Engineer: The target is a bacterial protein containing an RNA polymerase sigma-70 region 2 domain: MAGHTDKEEKEFVQLLVTHQSVIRAYVISLLPGLAEAEDVIQNTNEVLWTKRESFELGTNFKAWALTTARFQVMALQQTLKKENRAPLDEDVFNLIAE

The starting binder is a nanobody: QVQLQESGGGLVQPGGSLRLSCAASGRISSNYVSSWFRQAPGKEREFVAVAQLALGLTFYADSVQGRFTVSRDDAKNTVYLQMNSLKPEDTAVYYCAIENFASRDSSYIYWGQGTQVTVSA

Predicted structure:
Amino acid sequence: MAGHTDKEEKEFVQLLVTHQSVIRAYVISLLPGLAEAEDVIQNTNEVLWTKRESFELGTNFKAWALTTARFQVMALQQTLKKENRAPLDEDVFNLIAE
Amino acid sequence: QVQLQESGGGLVQPGGSLRLSCAASGRISSNYVSSWFRQAPGKEREFVAVAQLALGLTFYADSVQGRFTVSRDDAKNTVYLQMNSLKPEDTAVYYCAIENFASRDSSYIYWGQGTQVTVSA
């Protein structure tokens, strides 16, 4: 039986809830003025919830969550490039911790 | 605490293949992010690939998409870059980097020393 205990699941929920504003701010900073930013925020939260058992409690939740968000931003930017609506900003690929 | 060592570089003909390895010593969380960059002489360092393989997330530069693949072997604590259909413009020193999330309040990035890939006729 894999997964979190009830205590661990409550800890994860608290981490997810308390990091919502930083996740939102991060996505908006990468996608300024784009209506699709709300979809990316929602998709990010869905991935974080769906994959919650892969998160090691006691490690850096903020970094894990923002990295997940960054991948969702990259997926959107790739879609926008294919639709010729925006060039891919390669600065997003300079993800090495800053 | 974590040290990275790349290997697997060398001289190869156009159209050939190489597999680069990035072996990590020390503790890494299961959710680390791995990246590959390359730098040719006189040029800026260039992004190649980034992956969070525990979540099945990968992303590749347009110049290598479809030719390069990132994978890992958790038992060996090693990340791989499989490079197929190599071209002379792939000639560079390749660096791996790992962003490790082992600490609750911080993350650290570790870089390898690089491995030379030369693609020439």

How does it sit?

Analyst: Numbering each chain sequentially, without an antibody scheme, CDR1 meets the target's S54, E56 and W64. CDR2 lies along the helical face bearing F71, M74 and Q78, and CDR3 hydrogen-bonds to the loop around N60. The binder's framework residues F47 and W111 rest on the target's F93 and I96. All structures and binding changes here are computed from modelled interfaces, not measured.

Engineer: What does I109S in CDR3 do?

Analyst: It is predicted to be neutral. Isoleucine only grazes the target's I96, while serine rests against neighbouring A97. Little seems to depend on this side chain, and the starting design remains the current lead.

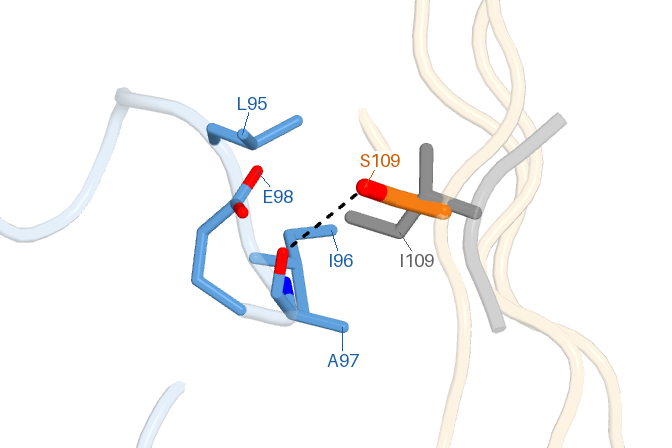
I109S near the target's I96 and A97, with the old side chain gray, the new one orange and target residues blue. Dashes in these pictures mark polar contacts in a single prediction; the text follows the consensus of the predictions, so the two can differ.

Engineer: And E99R, also in CDR3?

Analyst: Predicted affinity increases. Glutamate hardly reaches the target's L95, whereas arginine hydrogen-bonds to the backbone of E98. A long, positive donor plausibly suits a stretch offering carbonyls and an acidic end. Although the binder's S30 loses its bonds to the target's E56, this becomes the current lead.

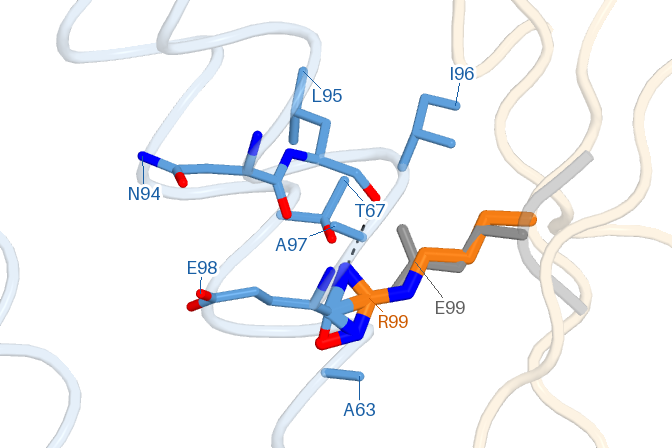
E99R beside the target's L95, I96 and E98.

Engineer: What about L55E in CDR2?

Analyst: It is predicted to improve binding. Leucine packs against the target's K51, W64 and T68. Glutamate keeps the K51 contact, reaches V47 and hydrogen-bonds to W64, suggesting that this site rewards an acceptor for the indole NH. CDR3 gives up some polar contacts, including its salt bridge to the target's E11. The current lead now carries E99R+L55E.

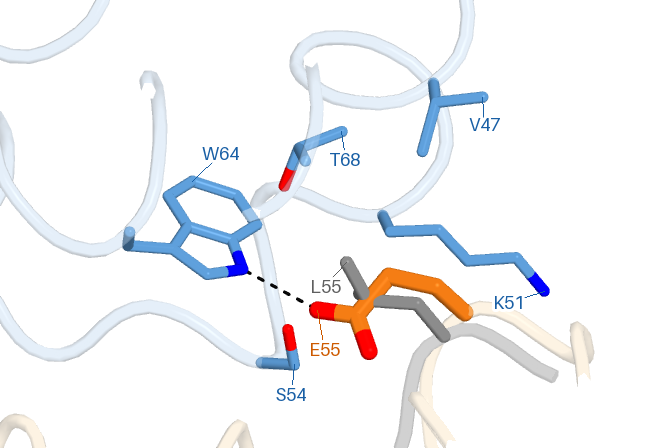
L55E among the target's V47, K51 and W64.

Engineer: How does S30N fare in CDR1?

Analyst: It is inferior to the current lead by the score. Serine hydrogen-bonds to the backbone of the target's S54, but asparagine only brushes that residue here, and the binder's N31 loses its packing there too. We keep serine.

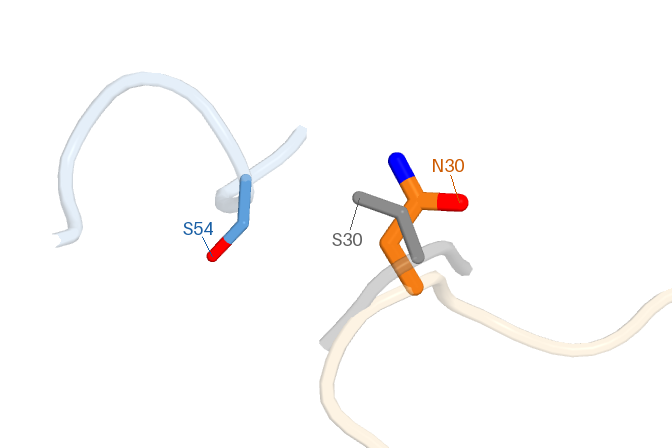
S30N next to the target's S54.

Engineer: And Q52D in CDR2?

Analyst: It is expected to reduce affinity sharply. Glutamine hydrogen-bonds to the target's T68 and packs against T68 and F71. With aspartate, the model finds no reliable placement for the binder. A short, charged group probably fits poorly against this partly aromatic surface, and the substitution is dropped.

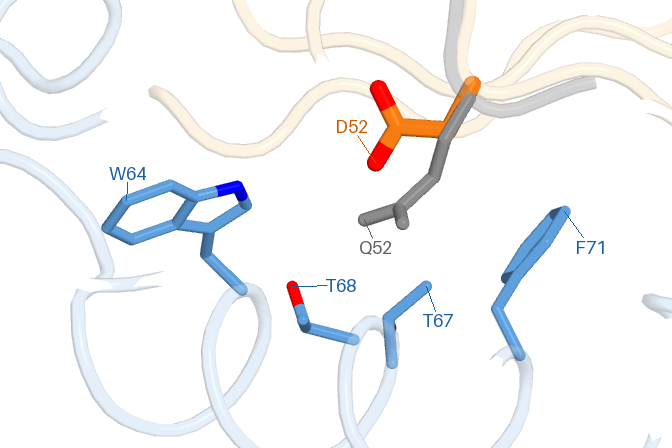
Q52D laid onto the earlier design's pose, near the target's T67, T68 and F71.

Engineer: What happens with R99Q?

Analyst: Predicted affinity decreases steeply. In the current lead, arginine hydrogen-bonds to the backbone of the target's L95, which glutamine scarcely touches. The binder's F47 and V50 also lose packing on the target's F93 and L95. Glutamine matches glutamate in length, so arginine's reach or charge seems to matter, and it stays.

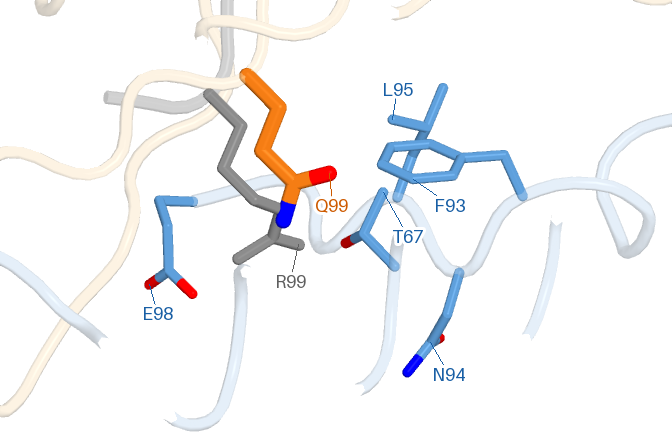
R99Q near the target's F93, L95 and E98.

Engineer: What about S107T in CDR3?

Analyst: The predicted effect is neutral. Both side chains merely skim the target's N60 and A63, leaving the extra methyl group little to do. The current lead is unchanged.

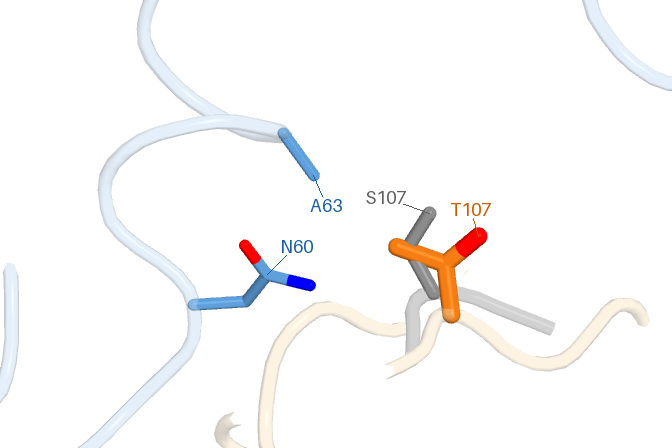
S107T beside the target's N60 and A63.

Engineer: And S30N+Q52M+S107T together?

Analyst: The combination is expected to enhance affinity and becomes the current lead. Methionine gives up glutamine's hydrogen bond but packs against the target's T67 as well as T68 and F71. The binder's N30 now keeps the bond to the target's S54 backbone and engages E56, while T107 stays peripheral. A flexible, nonpolar side chain at 52 plausibly suits the helix face, but Q52M is not tested alone, so the credit belongs to the set. Notably, S30N makes contacts here that it lacks on its own.

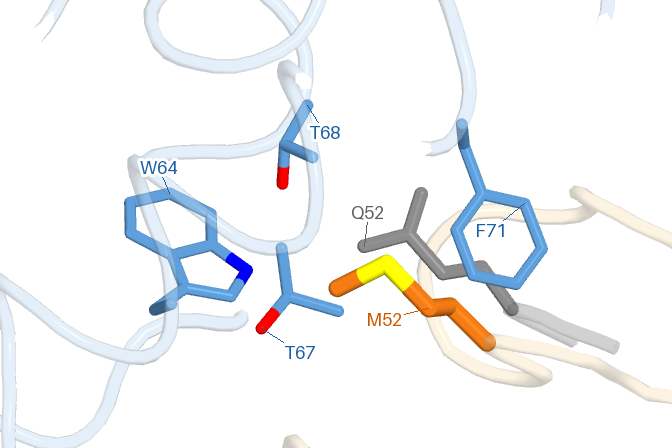
Q52M against the target's T67, T68 and F71.

Engineer: How does L57V do in CDR2?

Analyst: It is predicted to impair binding. Both residues pack against the target's F71, but elsewhere the binder loses packing on K51 and I96. The shorter, branched valine may shift how the binder sits, so leucine stays.

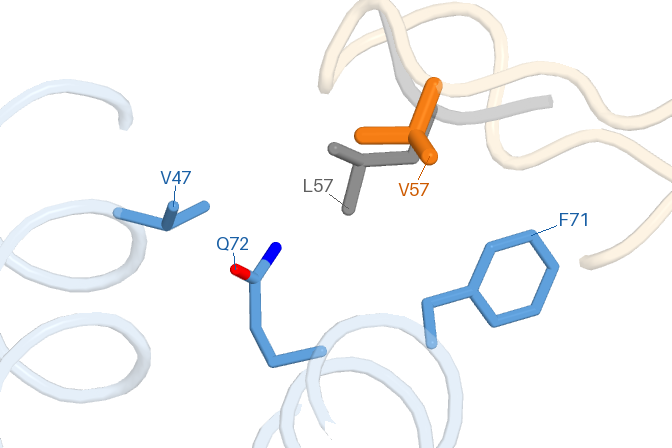
L57V near the target's F71 and Q72.

Engineer: What about N31F in CDR1?

Analyst: It is predicted to be strongly deleterious. Asparagine hydrogen-bonds to the target's S54 and packs against F55 and W64. Phenylalanine touches all of these plus K51, but cannot make that bond, and the binder's E55 loses its K51 contact. The ring may crowd a site better suited to a small polar group. We keep asparagine.

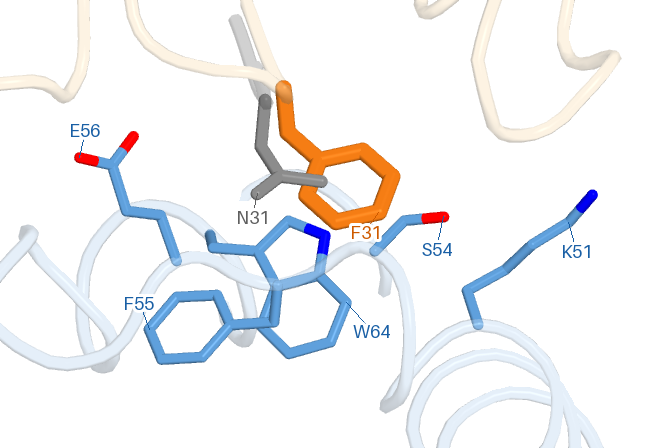
N31F among the target's K51, S54, F55 and W64.

Engineer: And A51P+A102G+R104G, spanning CDR2 and CDR3?

Analyst: That design is far inferior by the score and is set aside. Position 51 remains at the fringe of the target's F71, while the glycines make backbone bonds to the G58–N60 loop. However, the binder's N30 and N31 lose their bonds to the target's S54, and M52 leaves T67. Proline could distort CDR2 and glycines could loosen CDR3, but their effects cannot be separated.

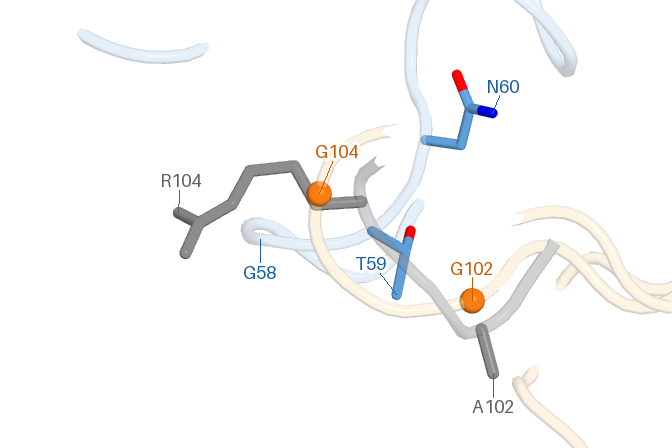
R104G and A102G beside the target's G58, T59 and N60.

Engineer: What does A51F do?

Analyst: Predicted affinity decreases greatly. The ring gains no more purchase on the target's F71 than alanine has, and the binder loses a hydrogen bond to S54 and some packing on I96. Those distant losses suggest that the bulk disturbs the nanobody's own shape. Alanine stays.

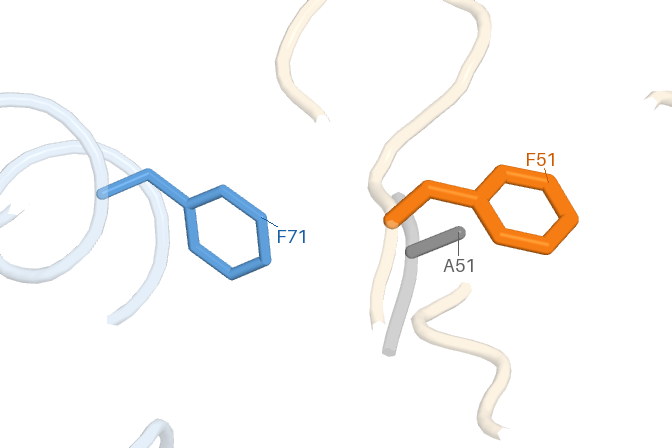
A51F near the target's F71.

Engineer: How about F59H+I98V+R99L, in CDR2 and CDR3?

Analyst: Together they are predicted to impair binding. Phenylalanine spans the target's F71, M74, A75, Q78 and F93, whereas histidine retains only M74. Leucine packs on the target's I96 but forfeits arginine's backbone bonds, and position 98 has little contact either way. The changes at 59 and 99 could each be responsible, and none of the three is kept.

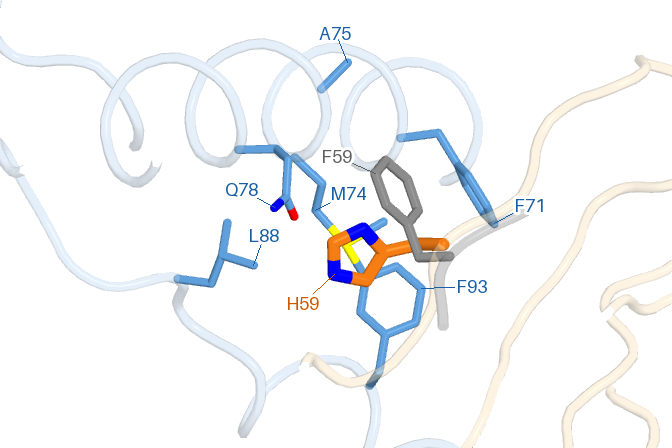
F59H facing the target's F71, M74, Q78 and F93.

Engineer: And F101Q in CDR3?

Analyst: It is expected to reduce affinity. Glutamine preserves the backbone bond to the target's N60 and the packing on A63 and W64, but loses T67. A broad aromatic ring probably covers this patch better, so phenylalanine remains.

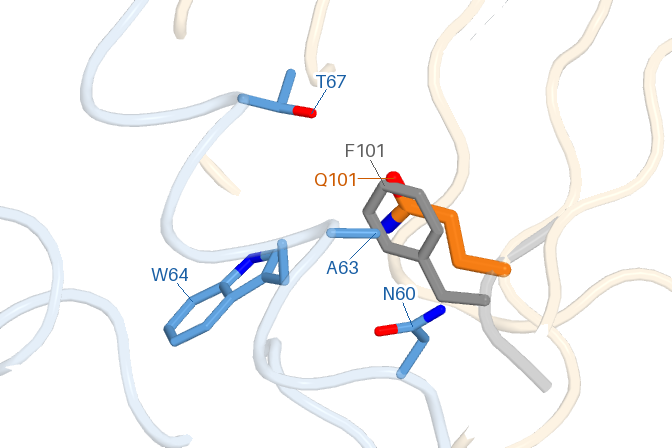
F101Q by the target's A63, W64 and T67.

Engineer: What about S29P+M52D+E55A, across CDR1 and CDR2?

Analyst: The set is predicted to be severely deleterious and is discarded. Aspartate retains only glancing contact with the target's T67 and F71, and alanine loses the W64 hydrogen bond and K51 packing. Position 29 goes from marginal contact to nothing steady, and CDR1's bonds to the target's S54 disappear. This agrees with the Q52D result, although the blame cannot be divided.

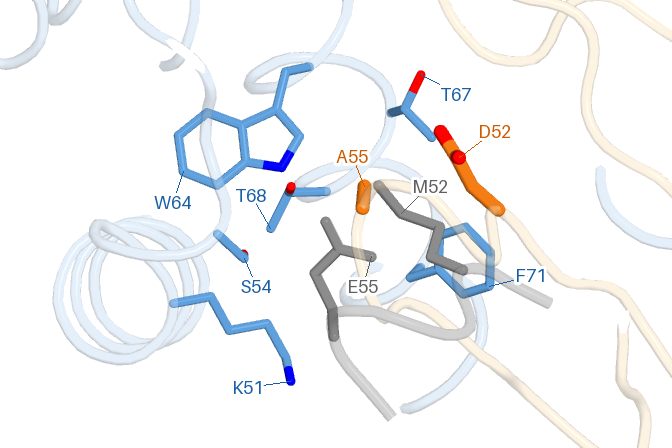
M52D and E55A near the target's K51, W64, T67 and F71.

Engineer: How does S103G fare in CDR3?

Analyst: Predicted affinity decreases. Serine's backbone hydrogen-bonds to the target's N60, while glycine barely meets that loop, and the binder's R99 loses its bond to the target's L95. Glycine has the same backbone groups, so added flexibility is a plausible cause. Serine stays.

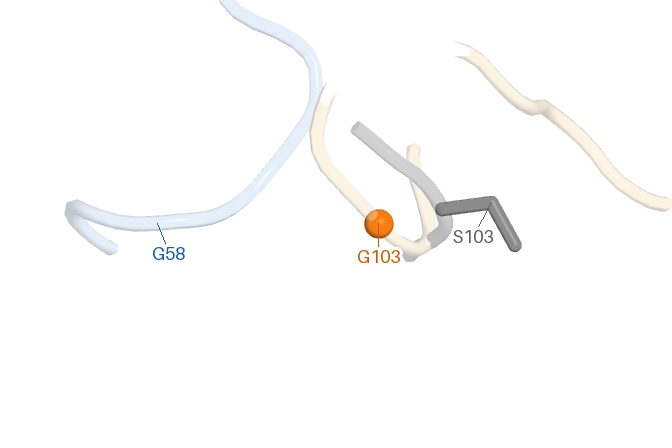
S103G near the target's G58.

Engineer: And L57S+F59Y+F101I?

Analyst: They are predicted to impair binding greatly and are not adopted. The original residues cover the target's helical face from A63 to Q78, and the variant has no dependable modelled pose. Altering three hydrophobic contacts at once may be too much, but no single culprit can be identified.

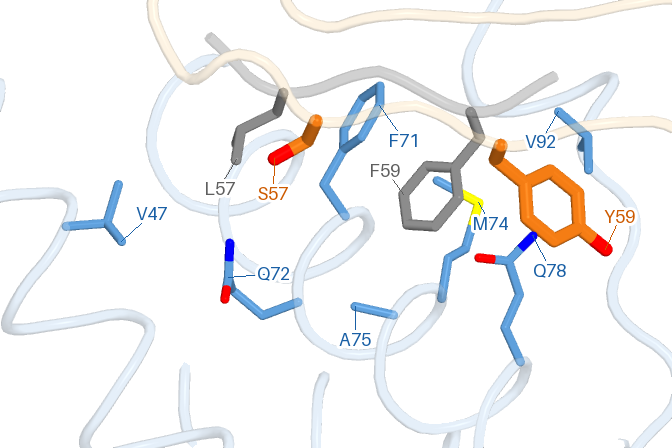
F59Y and L57S near the target's F71, M74 and Q78.

Engineer: What does T107H do?

Analyst: It is inferior by the score, so threonine stays. Threonine only skims the target's N60 and A63, and histidine makes no consistent contact. So small a change at the interface does not explain the result.

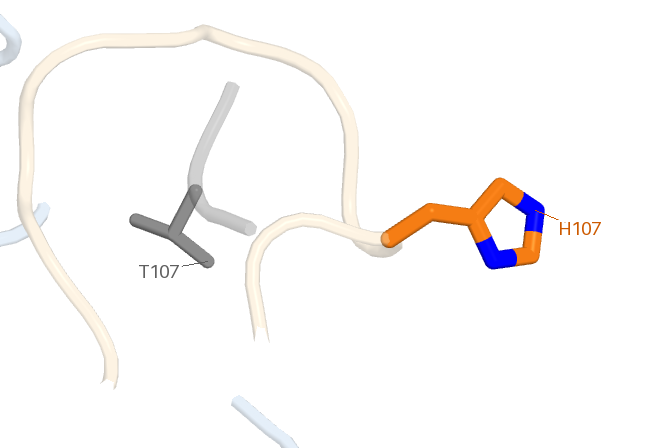
T107H with the old binder laid onto the new pose and no target residue close enough to draw.

Engineer: Which design comes out best overall?

Analyst: The one carrying S30N+Q52M+L55E+E99R+S107T. Its predicted affinity is far above the starting design's, and its interface is modelled with confidence: QVQLQESGGGLVQPGGSLRLSCAASGRISNNYVSSWFRQAPGKEREFVAVAMLAEGLTFYADSVQGRFTVSRDDAKNTVYLQMNSLKPEDTAVYYCAIRNFASRDSTYIYWGQGTQVTVSA

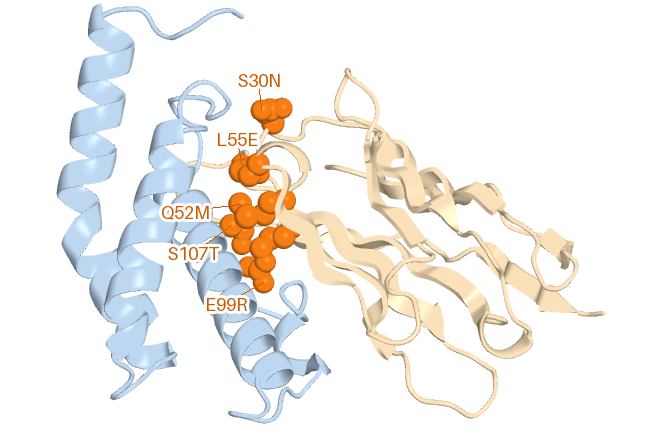
The final complex, with the target pale blue, the binder pale orange and side chains that differ from the start as orange spheres.

Engineer: So what does this target want from a binder?

Analyst: The predictions favor hydrophobic coverage of its helical face, with methionine at binder position 52, leucine at 57 and phenylalanine at 59 around the target's F71, and phenylalanine at 101 over A63, W64 and T67. The binder's framework residues F37, F47 and W111 add packing on the target's F93–I96 stretch.

Around that core, they favor well-placed polar groups: arginine at 99 for the target's L95–E98 backbone, glutamate at 55 for W64, and asparagine at 31 for S54. Serine at 103 appears to help hold CDR3 against the target's N60, while asparagine at 30 is favored only in combination.

They disfavor aspartate at 52, aromatic bulk at 31 or 51, glycine at 103, histidine at 107 and the shorter replacements tried at 57, 99 and 101. Touching more of the target is not enough if it costs hydrogen bonds or disturbs contacts elsewhere.